The target is the Activator of Hsp90 ATPase homologue 1/2-like C-terminal domain-containing protein from Acidobacteriota.

Target sequence: MTIETRRQTLEEPFGVTPERMFEVLTTPSAVRSWWGATSVVIDARKGGSFVAATSDGESKAEFINSFEILEYEPPSRLILGGGKYYAGANWPIRTDITTEFLIEPQPSGCYLQIVIELAPADPLLDDFFDACVAGWQNSFQGIRNHIARNPAK

Starting binder sequence: DFEDFDFNFNVEDLSPEEIKEILEPLLKIVLNIADYSDEDDEEDYPRLIYALVLVIKMYDNGFDEDDFYKLIEAIKVLIEKIKR

Modelled complex:
Amino acid sequence: MTIETRRQTLEEPFGVTPERMFEVLTTPSAVRSWWGATSVVIDARKGGSFVAATSDGESKAEFINSFEILEYEPPSRLILGGGKYYAGANWPIRTDITTEFLIEPQPSGCYLQIVIELAPADPLLDDFFDACVAGWQNSFQGIRNHIARNPAK
Amino acid sequence: DFEDFDFNFNVEDLSPEEIKEILEPLLKIVLNIADYSDEDDEEDYPRLIYALVLVIKMYDNGFDEDDFYKLIEAIKVLIEKIKR
């Protein structure tokens, strides 16, 4: 048995308040925008569901990512876990990967950290973990694009 | 599309595979309803969340007949409001 953990931290500064960033991460219409999702449903509370569906064709819900909100601490902290990936009719892929969003105030905005963690580490999930990390890394540009199109007051 | 789904189920004697084949389209119907939903609507958005939680619960944790009929009722109410 192993207690080894795989962890990757991604981080970037943003020119919006922590409250605005938390809103962007947890408002369904905003998540649709920066995630590029076709449908998003969020029960924004600890223990709630965070679900995003995407498509690479005409089907609206070809791929579905379903998470439980493990921690909900506006404006500074959100943890998604219990992740399930539905692709096709067969069965979800279930992992113990968690994704933690940490928002630290800065004089000119905030600093967003995304911490992707799998405990215990599982080499059979290395490729999936890498894909999750790459997806979240790409989300920073989506978040910047969304903020630029929807300037805060 | 939610218009093509038959909501009149008899769930007695369904196999686990048959139950999964019913629940997957229902999950997709709930997510399609989300496209027509206002996240600020204090009546319909909580009903959408309720439906989503029920379908995911059964898909992940096993079929429950009471929860299934609650899910179908919630979906019917949501669809009726969209058609108006």

Every structure and binding outcome described here was predicted by computation, and none was measured.

Round 1 made the edit Lys28Glu, reversing a charge in the binder's first helix. The starting design, which served as parent, could not be placed reliably on the target, so Lys28 had no identifiable partner. With Glu28 in place, the target was predicted to be engaged less well than by the parent. The placement remained uncertain, and no contact could explain the decline.

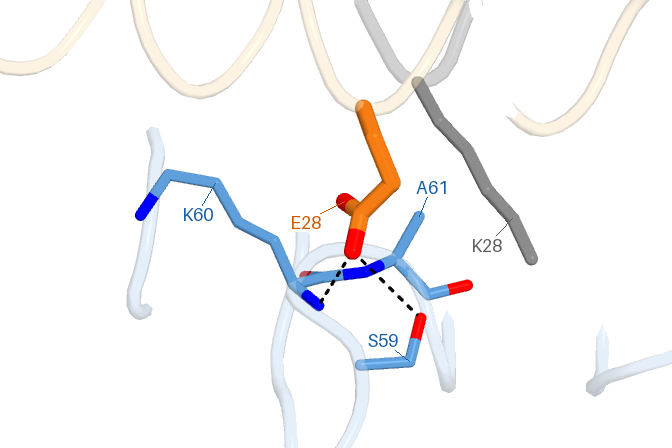
Lys28Glu near the target's Ser59, Lys60 and Ala61, with the old side chain in gray, the new one in orange and target residues in blue. In every panel, a dashed line is a polar contact in that particular model; only those that persist from model to model count as bonds in the text.

Round 2 tried Asp60Leu in the second helix, exchanging an acid with no known partner for a hydrophobic side chain. Where this edit was made, predicted affinity slipped. The variant also lacked a dependable binding position, leaving the cause open.

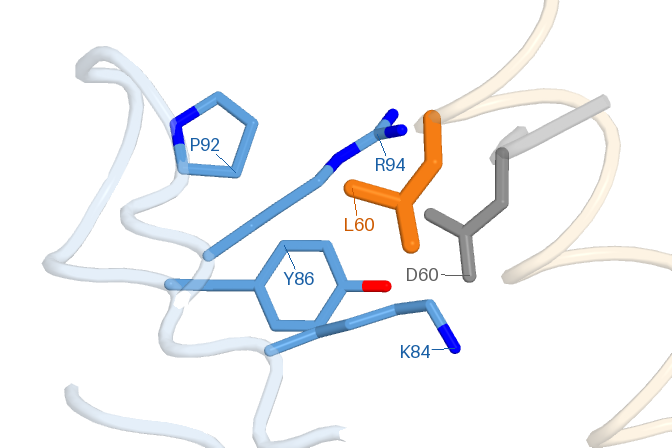
Asp60Leu with the target's Lys84, Tyr86, Pro92 and Arg94.

In round 3 the binder was altered by Tyr45Ile, which removed an aromatic ring and its hydroxyl from another second-helix site without assignable contacts. Its modelled grip was thereby loosened. No trustworthy interface emerged to show why.

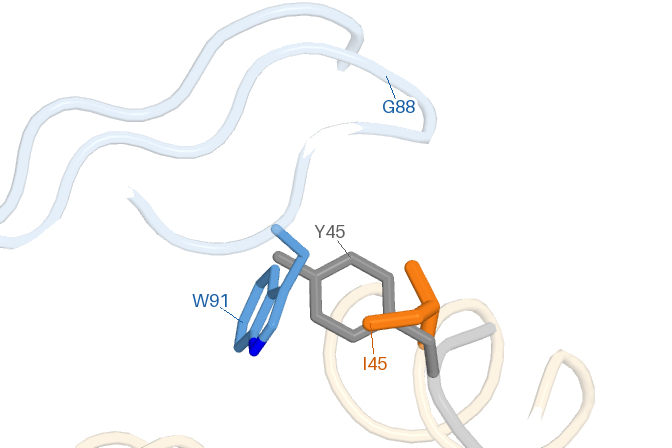
Tyr45Ile near the target's Gly88 and Trp91, with the old binder laid onto the new pose.

Round 4 replaced the same tyrosine with a still smaller residue, through Tyr45Val. This edit seemed to leave predicted affinity lower, and the pose was again unresolved. Both branched aliphatic replacements had fared worse than tyrosine, suggesting that hydrophobicity alone was insufficient here.

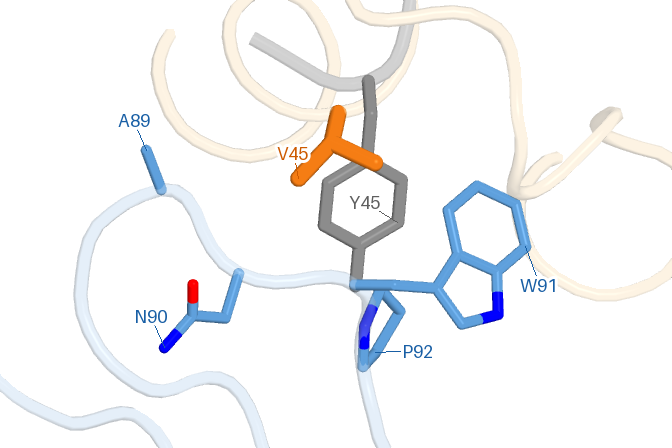
Tyr45Val near the target's Ala89, Asn90, Trp91 and Pro92, with the old binder laid onto the new pose.

Round 5 introduced aromatic rings through Ala34Tyr in the first helix and Glu39Trp in the following loop. Neither original residue had an established contact. If both edits were made, the binder was expected to bind worse. It still found no definite site, and the effects of the two edits could not be separated.

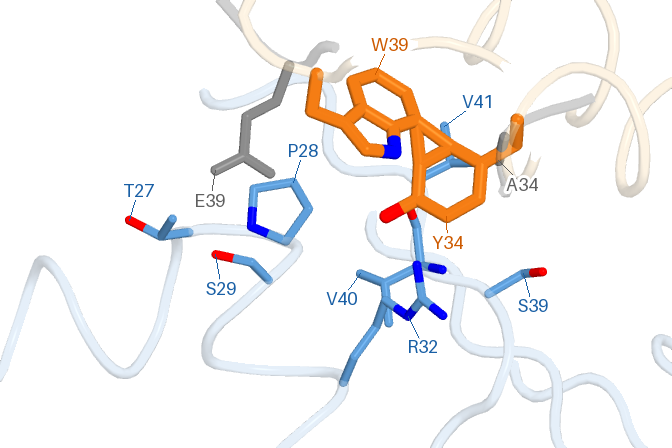
Ala34Tyr and Glu39Trp with target residues including Thr27, Pro28, Ser29, Ser39 and Val41.

Round 6 combined Tyr45Arg, Ile56Leu and Asp60Phe, all at second-helix positions whose partners were unknown. With these in place, modelled engagement was poorer than the parent's. The docking stayed too uncertain to offer a reason, and the starting design remained the parent.

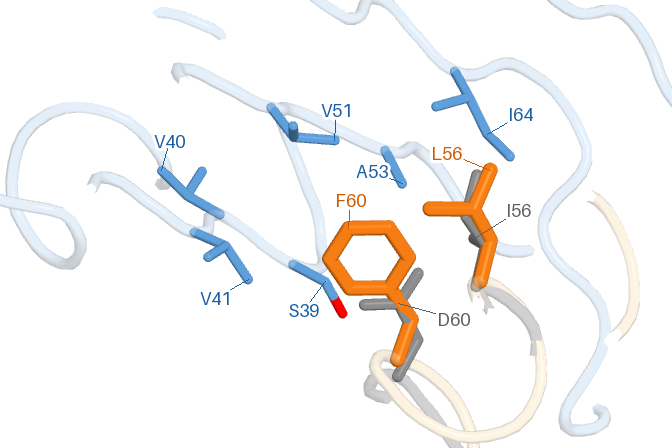
Asp60Phe and Ile56Leu near the target's Val40, Val41, Val51 and Ile64, with the old binder laid onto the new pose.

Round 7 made the single edit Leu31Met in the first helix, where the leucine had no defined contacts. With this substitution, predicted affinity climbed sharply, and the binder took up a well-defined position. Met31 lay against the target's Val40, Val41, Val51, Ala52, Ala53 and Ile64, and made a backbone hydrogen bond with the target's Ser39. Methionine is unbranched and flexible, which probably let it fit this hydrophobic patch of the β-sheet where forked leucine could not. The variant became the parent.

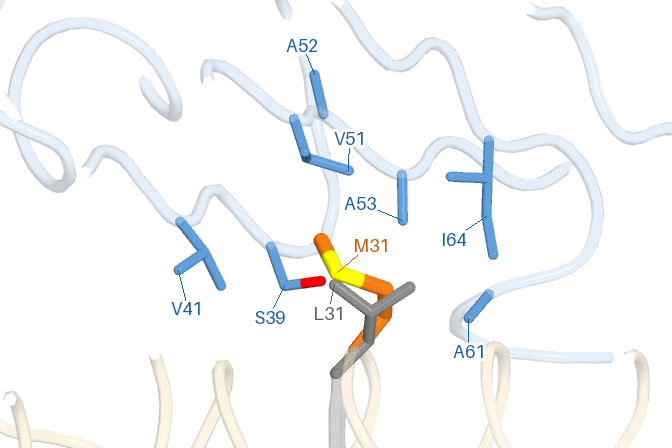
Leu31Met with target residues including Ser39, Val41, Val51, Ala52, Ala53 and Ile64.

In round 8 the binder was altered by Lys20Phe and Glu24Tyr in the first helix and Tyr59Leu in the second. Lys20 had rested on the target's Trp91, Glu24 had hydrogen-bonded to the backbone of its Gly88 and Ala89, and Tyr59 had leaned on its Tyr86 and Pro92. The predicted grip was tightened.

Phe20 now spread across the target's Tyr86, Asn90, Trp91 and Pro92. Tyr24 covered the target's Tyr86, Gly88 and Ala89 while keeping a hydrogen bond to the Gly88 backbone, and Leu59 only grazed its Tyr86 and Arg94. Elsewhere, Met31 traded the target's Ile64 for closer contact with its Ser39, and the binder's Glu39 reached the target's Thr27. Rings plausibly suited the aromatic, proline-bearing surface better than charged side chains had, although no edit was tested alone. All three were carried forward.

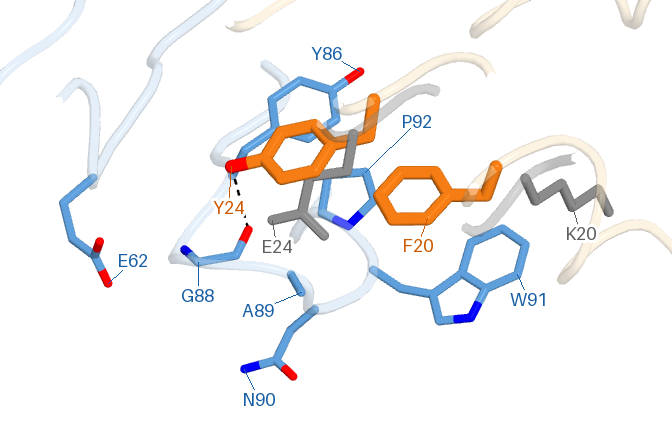
Glu24Tyr and Lys20Phe with target residues including Tyr86, Gly88, Ala89, Asn90, Trp91 and Pro92.

Round 9 combined Met31Ile, Glu39Tyr and Ile49Ser. Met31 had occupied the hydrophobic patch, Glu39 had lain along the target's Thr27, Pro28 and Ser29 with hydrogen bonds to Ser29, and Ile49 had met the target's Asp43 from the second helix. The edits appeared to leave predicted affinity much lower, and the defined pose vanished. A poor fit of branched isoleucine would agree with the earlier result for leucine, but the other edits could also have been responsible.

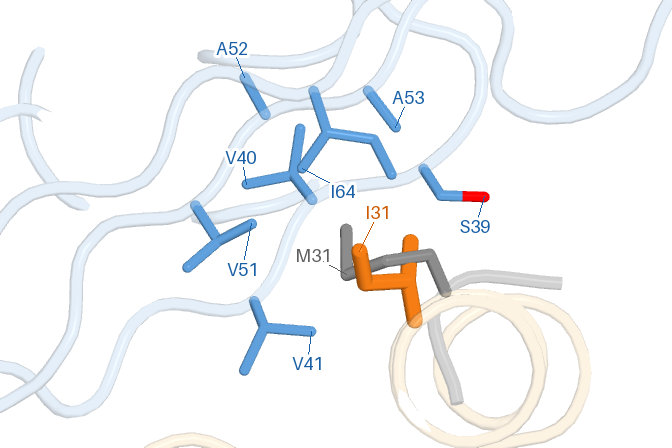
Met31Ile with target residues including Val40, Val41, Val51, Ala53 and Ile64.

Round 10 made Phe9Ile in a loop, with Phe68Trp and Glu73Asp in the third helix. None of these positions had been in lasting contact with the target. If all three were changed, the binder was predicted to bind far worse. The new residues also stayed clear of the interface, though the binder's Glu39 lost its packing against the target's Thr27 and Ser29. The contacts explained little of so large a drop, which may have reflected disturbance of the binder's own fold.

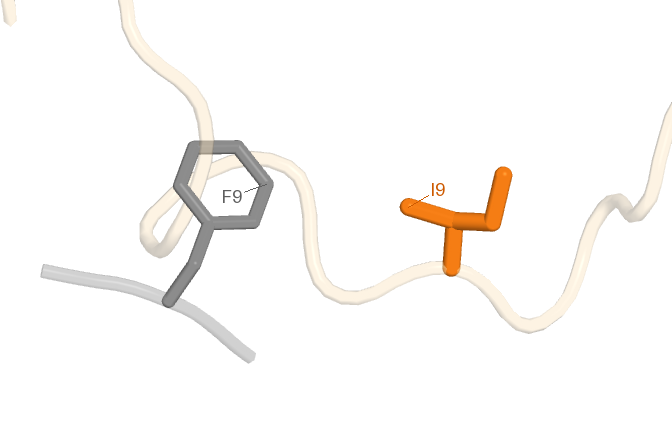
Phe9Ile, with the old binder laid onto the new pose and no target residue close enough to be drawn.

Round 11 tested Glu39Leu alone. The glutamate had nestled against the target's Thr27, Pro28 and Ser29, hydrogen-bonding to both the side chain and the backbone of Ser29. With leucine in place, the target was engaged less well in the model. Leu39 made no persistent contact. A carboxylate can accept hydrogen bonds at the start of a helix, where the target's Ser29 sits, and leucine's inability to do so was the likely cause.

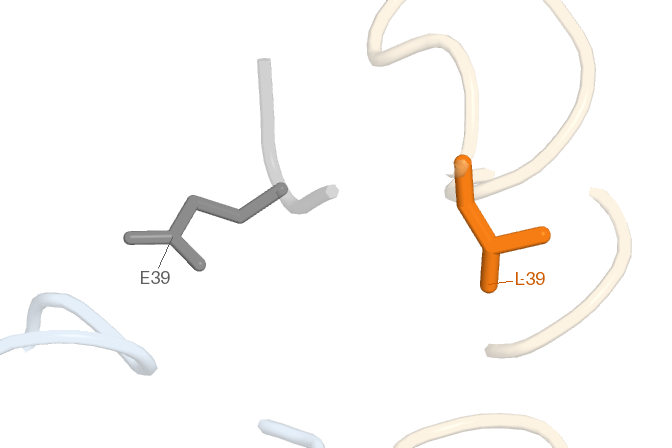
Glu39Leu, with the old binder laid onto the new pose and no target residue near enough to be drawn.

Round 12 paired Ile56Val with Leu59Ile in the second helix. Ile56 had brushed the target's Ser49 and Ser66, and Leu59 its Tyr86 and Arg94. Where these conservative edits were made, computed affinity slipped. The replacements kept the same faint contacts, so the interface gave no clear explanation. Isoleucine's weaker preference for helices, relative to leucine, might have contributed at position 59.

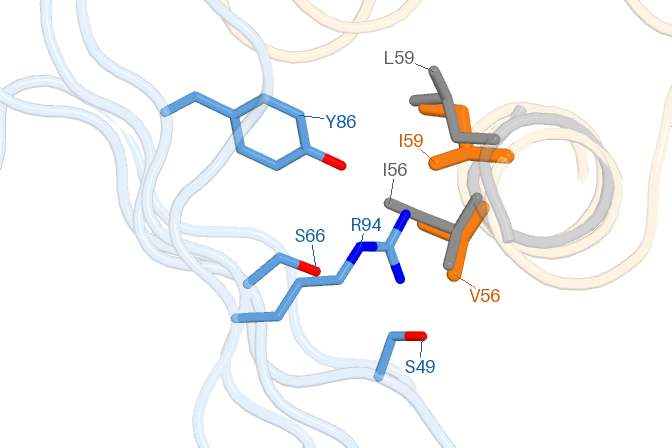
Leu59Ile and Ile56Val with the target's Ser49, Ser66, Tyr86 and Arg94.

In round 13 the second helix was altered by Leu52Arg and Asp60Asn. Leu52 had pressed against the target's Val41 and Val51, while Asp60 had formed a salt bridge with its Lys84. The predicted grip was greatly loosened.

Arg52 retained only the target's Val41, and Asn60 offered its Lys84 a neutral hydrogen bond. The binder shifted, and Met31 lost the target's Val40 and Val51 while regaining its Ile64. Fresh contacts from the binder's Asn32 and Ile56 evidently did not compensate. Bringing a charge onto the hydrophobic patch and removing an ion pair were both plausible causes.

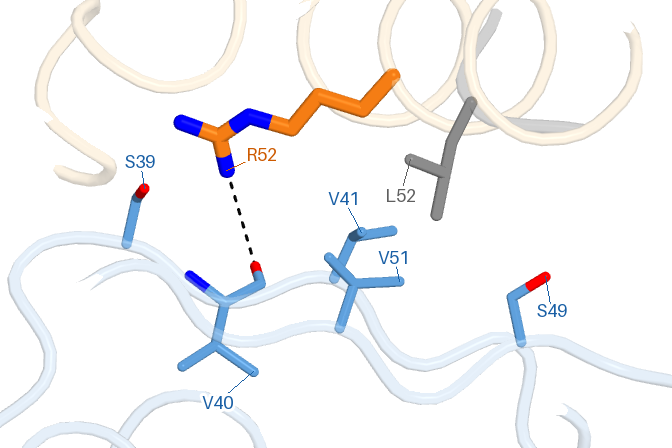
Leu52Arg with the target's Ser39, Val40, Val41, Ser49 and Val51.

Round 14 combined Phe20Met, Tyr45Arg and Ile56Ala. Phe20 had covered the target's surface around Tyr86 and Trp91, Tyr45 had lain against its Pro28 and hydrogen-bonded to its Ile42 backbone, and Ile56 had skimmed its Ser49 and Ser66. Together the edits seemed to leave expected affinity far lower. The binder could no longer be positioned with confidence, perhaps because aromatic contacts had been removed at both ends of the interface.

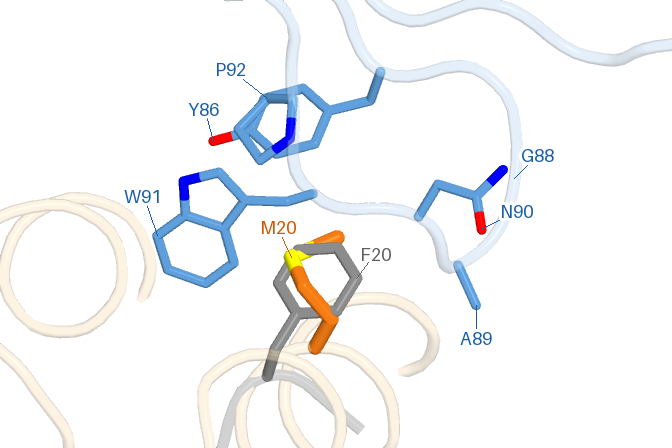
Phe20Met with target residues including Tyr86, Asn90, Trp91 and Pro92.

Round 15 made Ala34Leu, Glu39Asn and Leu59Pro. Ala34 had sat in slight contact with the target's Ser39, Val40 and Val41, Glu39 had bonded to its Ser29, and Leu59 had just reached its Tyr86 and Arg94. If these edits were made, the binder was predicted to bind much worse. No reliable pose survived. Proline could have distorted the second helix, leucine could have crowded the target's strand, and asparagine might have been too short to reach the target's Ser29.

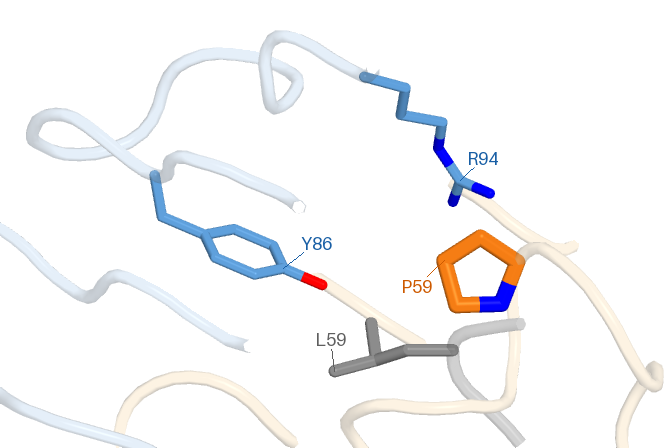
Leu59Pro near the target's Tyr86 and Arg94, with the variant laid onto the earlier design's pose.

Round 16 paired Asp35Ile in the first helix with Val53Asn in the second. Asp35 had made only glancing contact with the target's Thr38 and Ser39, as had Val53 with its Asp43. With both edits in place, predicted engagement was better than the parent's.

Ile35 settled against the target's Thr38, and Asn53 hydrogen-bonded to its Asp43 and Ser49. In addition, the binder's Lys28 formed a salt bridge with the target's Glu62, Met31 recovered the target's Ile64, and Asn32 met the target's Ala61. Each edit seemed to match its surroundings, placing hydrocarbon beside a threonine methyl group and an amide beside polar side chains, but their shares of the gain were unknown. Both entered the parent.

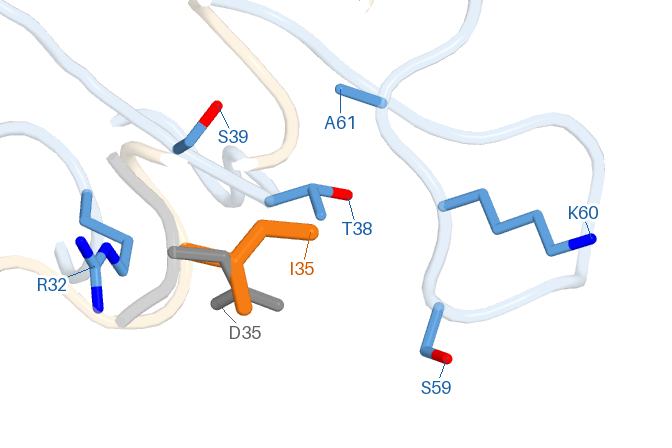
Asp35Ile with target residues including Thr38, Ser39, Lys60 and Ala61.

Round 17 tried Ile56Leu and Leu59Met. In this parent, Ile56 had lightly touched the target's Ser49, Val51 and Ser66, and Leu59 had rested on its Tyr86. Where the pair was introduced, predicted affinity was roughly preserved. Met59 kept the contact with the target's Tyr86, which Leu56 also grazed, while Phe20 gained the target's Ala89 and Met31 lost its Ala52. These positions apparently tolerated similar hydrophobic residues, and the parent was retained.

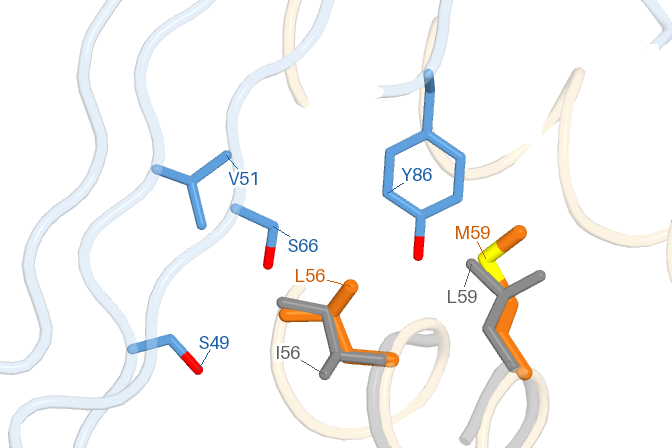
Ile56Leu and Leu59Met with the target's Ser49, Val51, Ser66 and Tyr86.

In round 18 the first helix was altered by Asn32Glu. The asparagine had lain against the target's Ala61 and hydrogen-bonded to its backbone. The modelled grip was kept about as it was. Glu32 only skirted the target's Ser59, Lys60 and Ala61, and Ile35 gained contact with that lysine. Met31 lost the target's Ile64, and Leu59 its packing on Tyr86. The asparagine's hydrogen bond thus appeared dispensable, but the edit brought no advantage and was not kept.

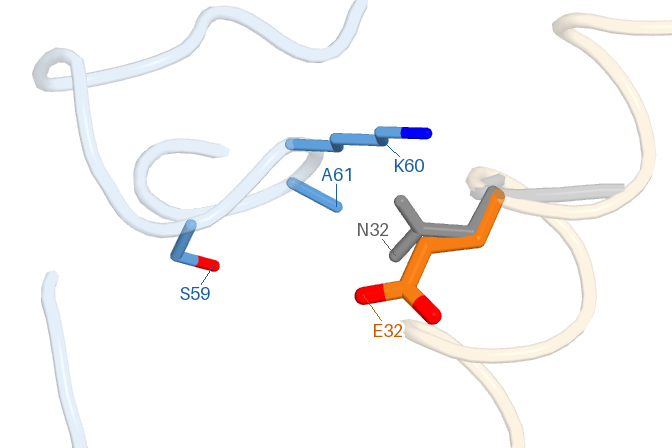
Asn32Glu with the target's Ser59, Lys60 and Ala61.

The best design overall came from round 16 and carried Lys20Phe, Glu24Tyr, Leu31Met, Asp35Ile, Val53Asn and Tyr59Leu. It was predicted to bind far better than the starting design, through a confidently modelled interface.

Final binder sequence: DFEDFDFNFNVEDLSPEEIFEILYPLLKIVMNIAIYSDEDDEEDYPRLIYALNLVIKMLDNGFDEDDFYKLIEAIKVLIEKIKR

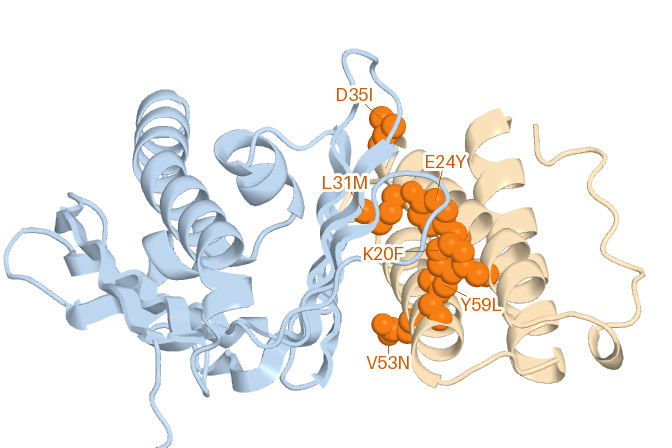
The whole final complex, with the target in pale blue, the binder in pale orange and side chains that differ from the start as orange spheres.

The predictions favored a binder that covered the target's hydrophobic patch around Val41, Val51 and Ile64. Flexible methionine at binder position 31 had the strongest support, with Leu27, Leu48 and Leu52 lying alongside. At one end, aromatic residues at binder positions 20 and 24, accompanied by leucine or methionine at 59, suited the target's Tyr86 and the loop running to Pro92. At the other, the binder's Glu39 supplied hydrogen bonds to the target's Ser29, and Tyr45 met the target's Pro28 and Ile42 backbone.

Around the rim, the favored design set Ile35 against the target's Thr38, Asn53 beside its Asp43 and Ser49, Lys28 opposite its Glu62 and Asp60 opposite its Lys84. The predictions argued against branched residues at binder position 31 and a hydrophobic residue at 39. Less certainly, since the evidence came from combined edits or unresolved poses, they disfavored a charge at 52, loss of the rings at 20 and 45 or the acid at 60, proline in the second helix, and changes to the binder's phenylalanines away from the interface.